# Substitutions in an antibody Fv against the FAF1 UBX domain

The target is the UBX domain of human FAS-associated factor 1 (FAF1).

Target sequence: NAEPVSKLRIRTPSGEFLERRFLASNKLQIVFDFVASKGFPWDEYKLLSTFPRRDVTQLDPNKSLLEVKLFPQETLFL

Starting Fv, with heavy chain (HC) and light chain (LC) each numbered sequentially: VH: QVQLVQSGAEVKKPGSSVKVSCKASGYTFTDYDIHWVRQAPGQGLEWMGIIILEFDKRYYNQRFKGRVTITADESTSTAYMELSSLRSEDTAVYYCARTMEGEDPIEYWGQGTLVTVSS VL: DIVMTQTPLSLSVTPGQPASISCRSSQSLLDEQGDVNLHWYLQKPGQSPQLLIYKVSNRASGVPDRFSGSGSGTDFTLKISRVEAEDVGVYYCMQVTDKQATFGQGTKLEIK

Predicted starting complex, target first:
């Protein structure tokens, strides 16, 4: 039995995309760690959703991707 | 002066498609979002979808099940809505509408485009 | 998907009397940031809709103070303390949450 998967695409300021699959049950913090590992620390960069517009880095990092509506897929912007 | 000017009325047969244009002026086109909303004769407002121009992202009312396609041409500051597989129930006035961000209230409406679908 | 249900669908009100319109959502409209993006519009006969109340309770510019909005969770109310002839038209609630927007069915207000 496979756990539900969140597919995230993250557009960097250069216009390139970072893509990764996460478990829907993963904590949001895992996404912040991922983008930081690629050179985009969350204390220097916002991570934006688009509708509604929100800075995802300001949400509770202990909530799951499912809880913060980053499932089954989403595109985010640095 | 902000304006949203829509294309003229259309008469269509069932099964065909319609593409309504919405030309924006008086502001920086990509700084705002555009909703599409329709109103059947004597009926209420129905949200069809939105384009988030800054990020070139689109969200649709699932009720239309992929029949709606929203696009934009930045070079002409024009948004488009295409509705395919038309049915008589799609007869309505179609509005484009500008908002600062998608969750904000709608500020400006186009004049509306009557699309009539008849056999 | 979120369904917005307005009641009543039609009202006939003597001028000077209050009116109350309810809008109920099929699930909570509280977003992840703690905001509720519930707006009210009036469409007067032959016109495009105009904003009355935004984010539940904030009056838009130029809207008389006899209009007020309230509510939370799933239940929202627009009140007109004293109805005037210029208030005739159809009132709509609109919600924006979870990558979607939805209008209520509308409430037609008439003067009797």
């Amino acid at each position: 039995n496979a756990e539900p998967v969140s597919k995230l695409r993250i557009r960097t300021p250069s216009g390139e995309f970072l893509e990764r699959r996460f478990l829907a049950s993963n904590k949001l913090q895992i996404v912040f760690d991922f983008v930081a590992s690629k050179g985009f620390p969350w204390d220097e960069y916002k991570l934006l959703s688009t509708f509604p517009r929100r800075d995802v880095t300001q949400l509770d990092p202990n909530k799951s991707l499912l809880e913060v509506k980053l499932f089954p897929q989403e595109t985010l912007f640095l | 002066q902000v304006q949203l000017v829509q294309s003229g009325a259309e008469v269509k047969k069932p099964g065909s498609s319609v593409k309504v244009s919405c030309k924006a002026s008086g502001y920086t086109f990509t700084d705002y979002d555009i909703h599409w909303v329709r109103q059947a004769p004597g009926q209420g407002l129905e949200w069809m979808g939105i384009i988030i121009l800054e990020f070139d992202k689109r969200y649709y009312n699932q009720r239309f099940k992929g029949r709606v396609t929203i696009t934009a041409d930045e070079s002409t500051s024009t948004a488009y809505m295409e509705l395919s597989s038309l049915r008589s129930e799609d007869t309505a006035v179609y509005y484009c509408a500008r908002t600062m961000e998608g969750e904000d209230p709608i500020e400006y409406w186009g004049q509306g485009t009557l699309v009539t679908v008849s056999s | 998907d979120i369904v917005m249900t307005q009641t009543p669908l039609s009202l006939s009100v003597t001028p000077g009397q209050p009116a109350s319109i309810s809008c109920r959502s099929s699930q909570s409209l509280l977003d992840e940031q703690g905001d509720v993006n519930l707006h009210w519009y009036l469409q007067k006969p032959g016109q495009s809709p105009q904003l009355l109340i935004y984010k539940v309770s904030n009056r838009a510019s130029g809207v008389p103070d006899r209009f007020s909005g309230s509510g939370s969770g799933t239940d929202f109310t627009l009140k007109i303390s004293r109805v005037e002839a210029e208030d005739v038209g159809v009132y709509y609630c609109m919600q924006v949450t979870d990558k979607q927007a939805t209008f209520g069915q509308g409430t037609k207000l008439e003067i009797k």

All structures and outcomes are computed predictions, with no experimental confirmation.

## 1. HC Phe55 to Tyr, HC Lys57 to Tyr

Computed for this pair of substitutions: slightly tighter binding. HC Tyr55 keeps the old ring's contacts with target Thr50 and Phe77, adding Leu48 and a backbone hydrogen bond to Arg11. HC Tyr57, like the lysine, lies against target Thr75 and Phe77, but also hydrogen bonds to Thr75. Either tyrosine could account for the gain. The variant becomes the reference, the best design so far, on which the next trial builds.

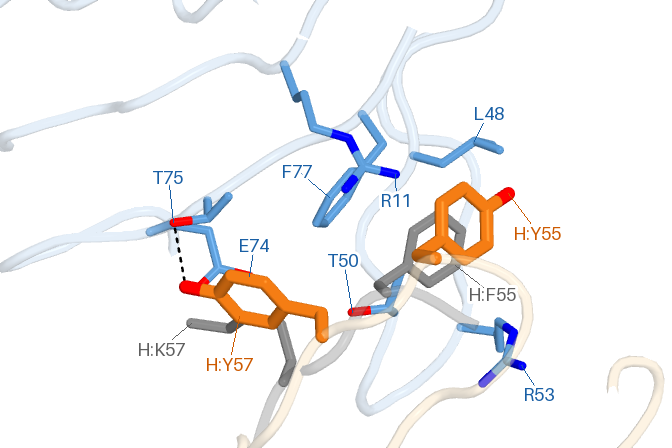
HC Phe55 to Tyr and HC Lys57 to Tyr, with old side chains gray, new ones orange, and target residues including Thr50, Thr75 and Phe77 blue. Only one of the repeated predictions is pictured each time, with dashes for its possible hydrogen bonds; the text goes by what most predictions agree on, which may be fewer bonds.

## 2. HC Thr99 to Asp, LC Asp35 to Glu, LC Gln100 to Ser

The modelled interface after these substitutions is plausibly more stable. HC Thr99 has no lasting target contact, whereas the aspartate forms a salt bridge with target Arg53. LC position 35 stays clear of the target, and LC position 100 still only grazes target Phe51. Nearby, HC Asp104 takes over from HC Glu103 at target Pro52 and the Arg53 backbone. The new charge pair is a likely contributor, though it is not tested alone. All three substitutions are kept.

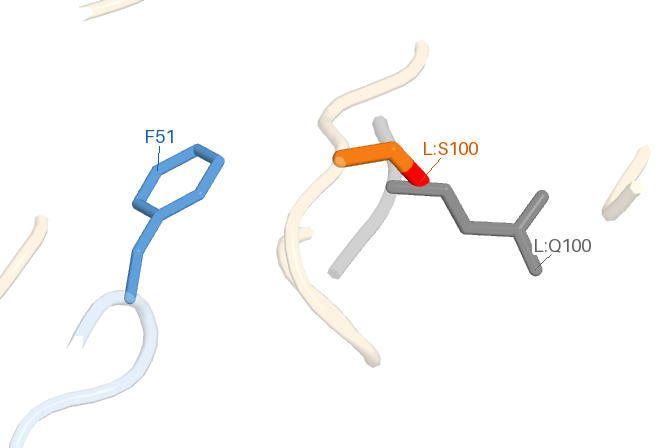
LC Gln100 to Ser beside target Phe51.

## 3. LC Gln33 to Leu, LC Thr97 to Ser

The predicted interaction between the target and this variant benefits. LC Gln33 touches target Leu59, while the leucine rests against Arg54, Gln58 and Leu59. A nonpolar side chain may suit target Leu59 and the aliphatic stems of its neighbors. LC position 97 only brushes target Pro52 with either residue. Both substitutions enter the reference.

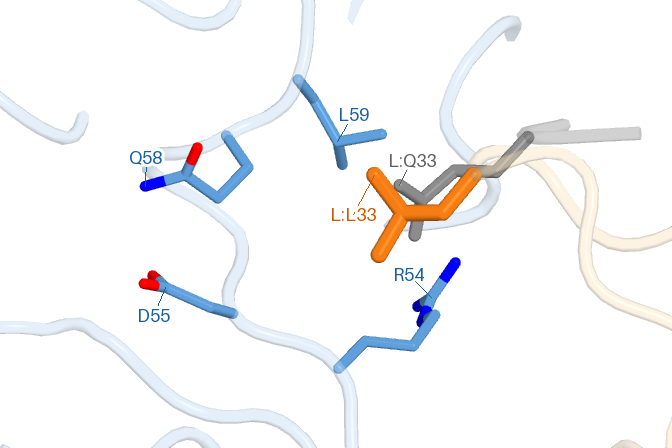
LC Gln33 to Leu with target Arg54, Asp55, Gln58 and Leu59.

## 4. HC Pro105 to Ala, LC Asp98 to Asn

Computed binding for this pair is slightly tighter. HC position 105 makes no sustained contact before or after, and LC position 98 remains at the fringe of target Phe51 and Pro52. HC Ile52 regains a contact with target Thr50, but the substituted residues' own contacts do not explain the gain. Both are carried forward.

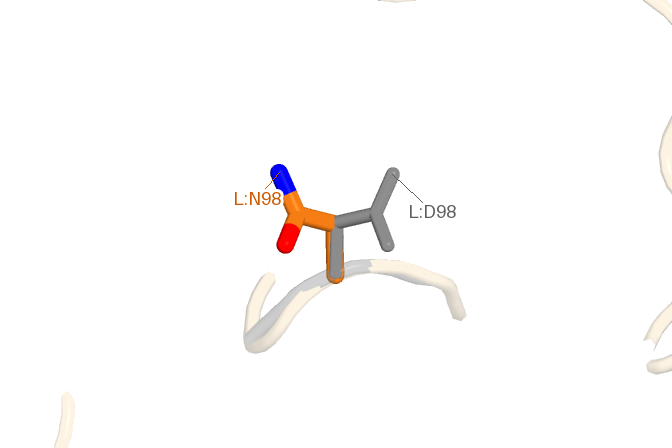
LC Asp98 to Asn, with no target residue close enough to draw.

## 5. HC Tyr57 to Ala, LC Ser97 to Thr

The modelled interface after these substitutions is plausibly about as stable as before. Alanine gives up the tyrosine's hydrogen bond to target Thr75 and its packing against Thr75 and Phe77. LC Thr97, like the serine, skims target Pro52. The lost contacts may be dispensable, or offset as HC Tyr55 recovers its backbone hydrogen bond to target Arg11. The reference is unchanged.

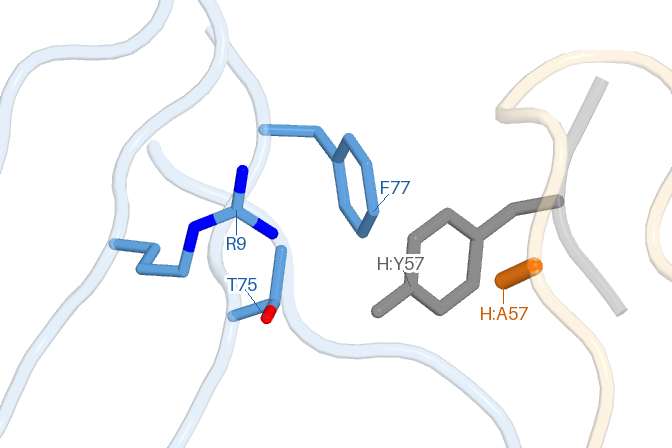
HC Tyr57 to Ala with target Arg9, Thr75 and Phe77.

## 6. HC Tyr55 to Phe

The predicted interaction between the target and this variant is essentially unaffected. Both rings cover target Thr50 and Phe77, and phenylalanine adds contact with Leu48 and a backbone hydrogen bond to Arg11. Elsewhere, HC Glu54 pairs with target Arg53, while HC Tyr57 loses its hydrogen bond. The hydroxyl at HC position 55 therefore appears unnecessary. The reference keeps tyrosine.

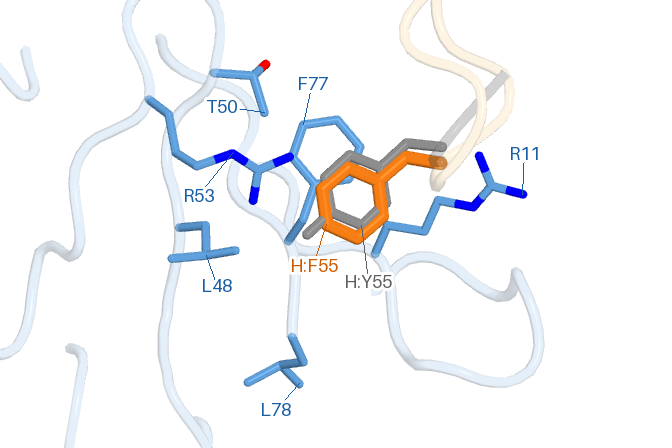
HC Tyr55 to Phe near target Arg11, Leu48, Thr50 and Phe77.

## 7. HC Tyr57 to Gln, HC Tyr59 to Asp, LC Glu32 to Met

Computed for these three substitutions: far weaker binding. The variant cannot be placed reliably on the target, so its contacts are unknown. In the reference, HC Tyr59 hydrogen bonds to target Thr50 and leans on Phe51, while LC Glu32 forms salt bridges with target Arg54 and Lys69. Because trial 5 tolerates removal of HC Tyr57, losing the HC Tyr59 ring or the LC Glu32 charge is the likelier cause. None is kept.

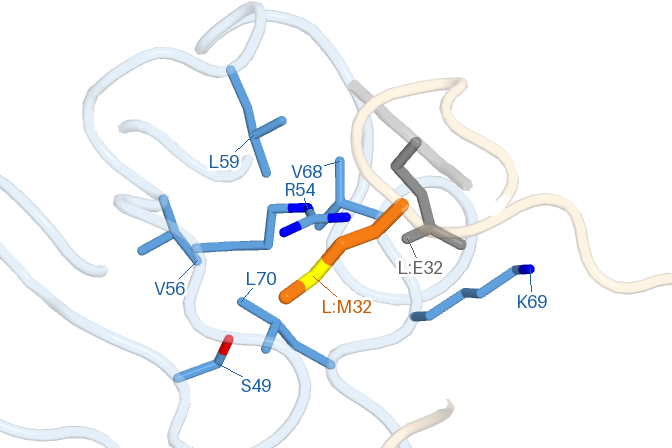
LC Glu32 to Met near target Arg54, Val68 and Lys69.

## 8. HC Met100 to Leu

The modelled interface after this substitution is plausibly slightly more stable. Neither side chain holds a contact with the target, although LC Ala101 now meets target Phe51. The effect may be indirect, perhaps through the shape of the third HC binding loop. Leucine enters the reference.

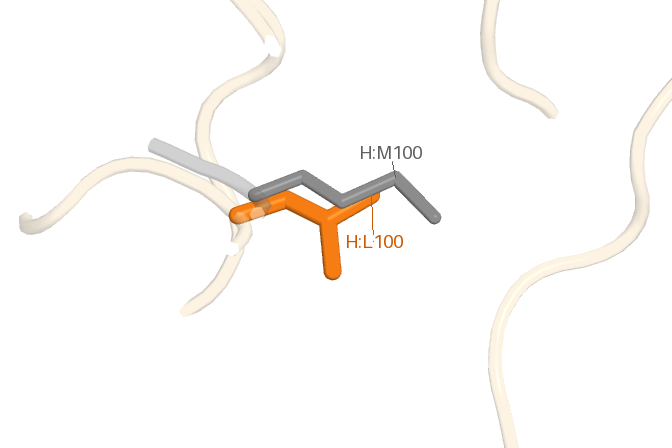
HC Met100 to Leu, with no target residue near enough to show.

## 9. HC Tyr59 to Thr, HC Glu103 to Trp

The predicted interaction between the target and this variant suffers greatly. The shorter HC Thr59 loses the hydrogen bond to target Thr50 and scarcely reaches Phe51, and HC Tyr57 parts from target Thr75. HC Trp103 forfeits only a glancing contact with target Arg53. Together with trial 7, this suggests that HC Tyr59 is important, although the bulky tryptophan could also disturb its loop. The reference stands.

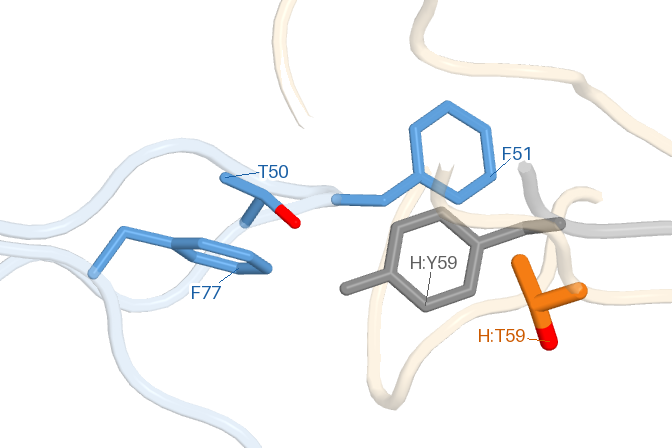
HC Tyr59 to Thr with target Thr50, Phe51 and Phe77.

## 10. HC Asp104 to Trp, LC Ser97 to Val

Computed binding for this pair is far weaker. No dependable bound arrangement emerges. In the reference, HC Asp104 sits against target Pro52 and accepts a hydrogen bond from the Arg53 backbone, whereas LC Ser97 is marginal to the interface. The tryptophan side chain cannot accept that bond and may not fit, though valine could share responsibility. Both are discarded.

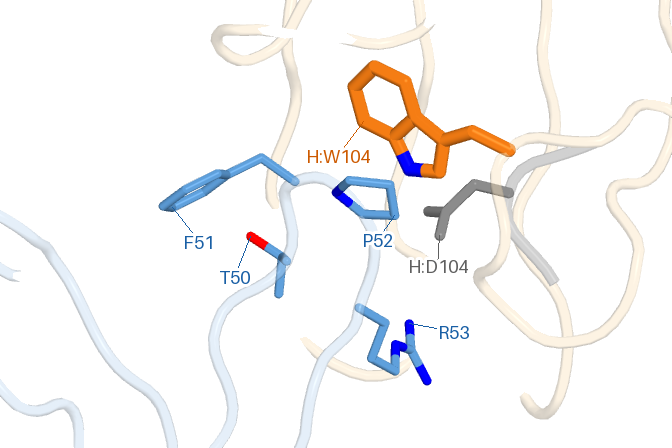
HC Asp104 to Trp with target Thr50, Phe51, Pro52 and Arg53.

## 11. HC Tyr55 to Phe, LC Leu33 to Tyr

The modelled interface after these substitutions is plausibly about as stable as before. HC Phe55 behaves as in trial 6. LC Tyr33 retains contact with target Arg54 and Leu59 but not Gln58. Target Arg54 exchanges its salt bridge partner, LC Glu32, for HC Asp104 and LC Asp31. An aromatic ring thus seems acceptable at LC position 33, but the reference is unchanged.

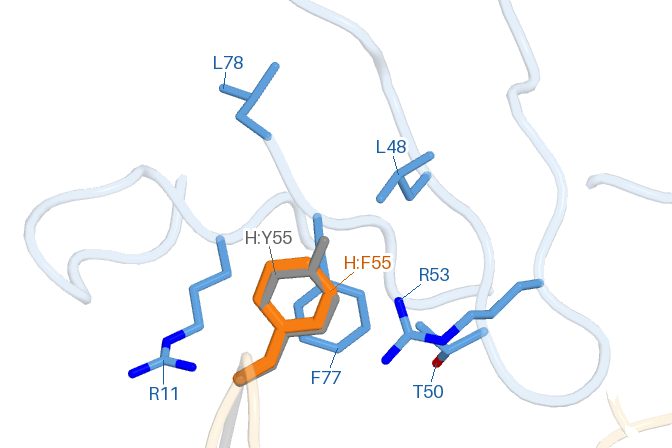
HC Tyr55 to Phe among target residues including Leu48, Thr50 and Phe77.

## 12. HC Asp104 to Trp, LC Glu32 to Phe

The predicted interaction between the target and this variant suffers severely. Its placement is too uncertain to assign contacts. Bulky aromatics replace both the acid at the target Arg53 backbone and the acid pairing with target Arg54 and Lys69. Trials 7 and 10 are consistent with a need for these acids, but no trial isolates either. Neither substitution is kept.

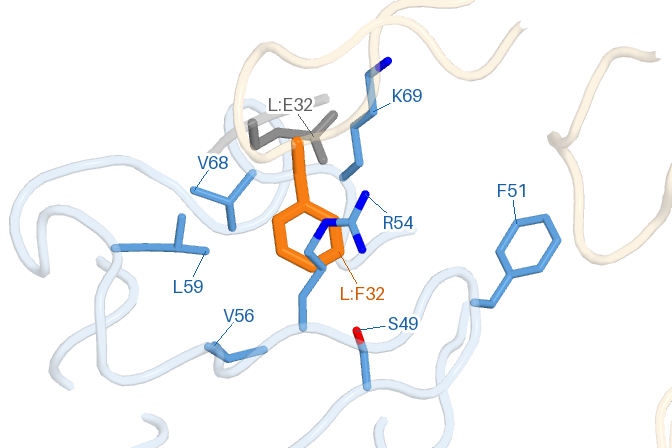
LC Glu32 to Phe near target Arg54, Leu59, Val68 and Lys69.

## 13. HC Tyr57 to Ala, LC Leu33 to Gln

Computed for this pair: weaker binding. HC Ala57 again loses target Thr75 and Phe77. LC Gln33 keeps target Arg54 and Leu59 but trades Gln58 for Asp55, hydrogen bonding to its backbone. Since the alanine is tolerated in trial 5, albeit in a different background, the result suggests that nonpolar packing at LC position 33 outweighs this hydrogen bond, in line with trial 3. The reference stands.

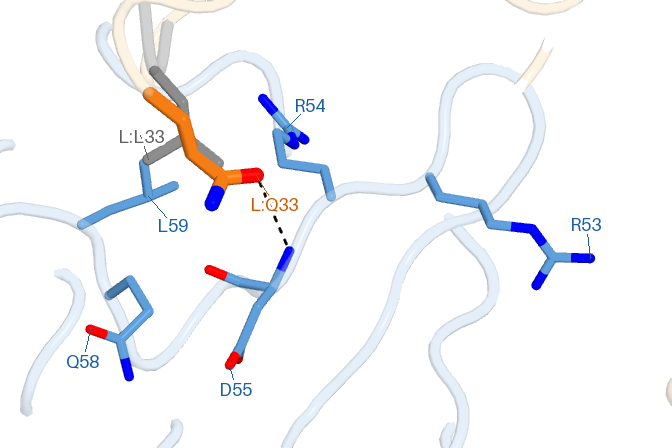
LC Leu33 to Gln near target Arg54, Asp55, Gln58 and Leu59.

## 14. HC Tyr55 to Trp, LC Lys99 to Ser

The modelled interface after these substitutions is plausibly less stable. HC Trp55 still covers target Thr50 and Phe77 and adds a backbone hydrogen bond to Arg11. LC Ser99 retains the main-chain hydrogen bond with target Phe51, but loses the lysine's salt bridge to Glu74 and hydrogen bond to the Thr50 backbone. Losing the long, charged side chain is the likelier cause, though tryptophan's size may contribute. Both are discarded.

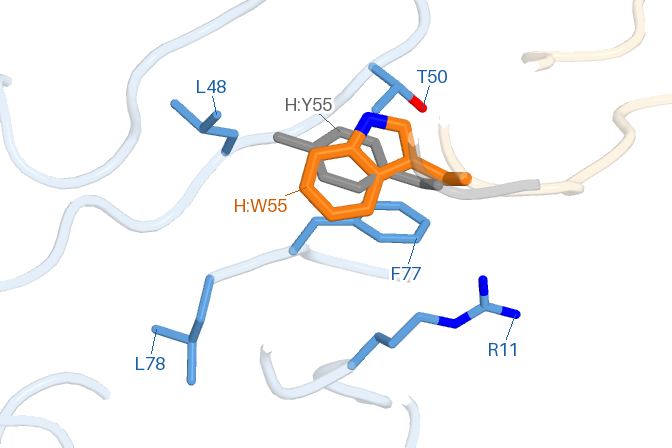
HC Tyr55 to Trp near target Arg11, Thr50 and Phe77.

## Final design and target preferences

The best design is the trial 8 variant, which combines the substitutions of trials 1 to 4 and 8. Its predicted binding is far better than that of the starting Fv, with moderate confidence in the modelled interface.

Final sequence: VH: QVQLVQSGAEVKKPGSSVKVSCKASGYTFTDYDIHWVRQAPGQGLEWMGIIILEYDYRYYNQRFKGRVTITADESTSTAYMELSSLRSEDTAVYYCARDLEGEDAIEYWGQGTLVTVSS VL: DIVMTQTPLSLSVTPGQPASISCRSSQSLLDELGEVNLHWYLQKPGQSPQLLIYKVSNRASGVPDRFSGSGSGTDFTLKISRVEAEDVGVYYCMQVSNKSATFGQGTKLEIK

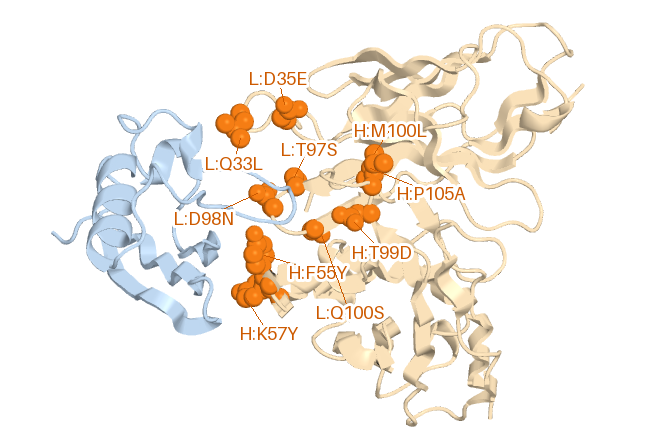
The final complex, with the target pale blue, the binder pale orange and side chains that differ from the start as orange spheres.

The predictions favor a nonpolar enclosure for target Phe51, here including HC His35, Trp47, Ile50 and Tyr59 and LC Val96 and Ala101. Tyrosine suits HC position 59 because it also hydrogen bonds to target Thr50. Around this core they favor complementary polar groups: a small acid at HC position 104 for the target Arg53 backbone, glutamate at LC position 32 for target Arg54 and Lys69, and lysine at LC position 99 for target Glu74. In the final model, the salt bridge to target Arg53 comes from HC Asp33 rather than HC Asp99.

At the edges, the predictions favor leucine or tyrosine at LC position 33 and accept tyrosine or phenylalanine at HC position 55, while HC position 57 appears more permissive. They disfavor variants that shorten HC Tyr59 or LC Lys99, return LC position 33 to glutamine, or replace HC Asp104 or LC Glu32 with large nonpolar residues, although each of these cautions rests on combined substitutions.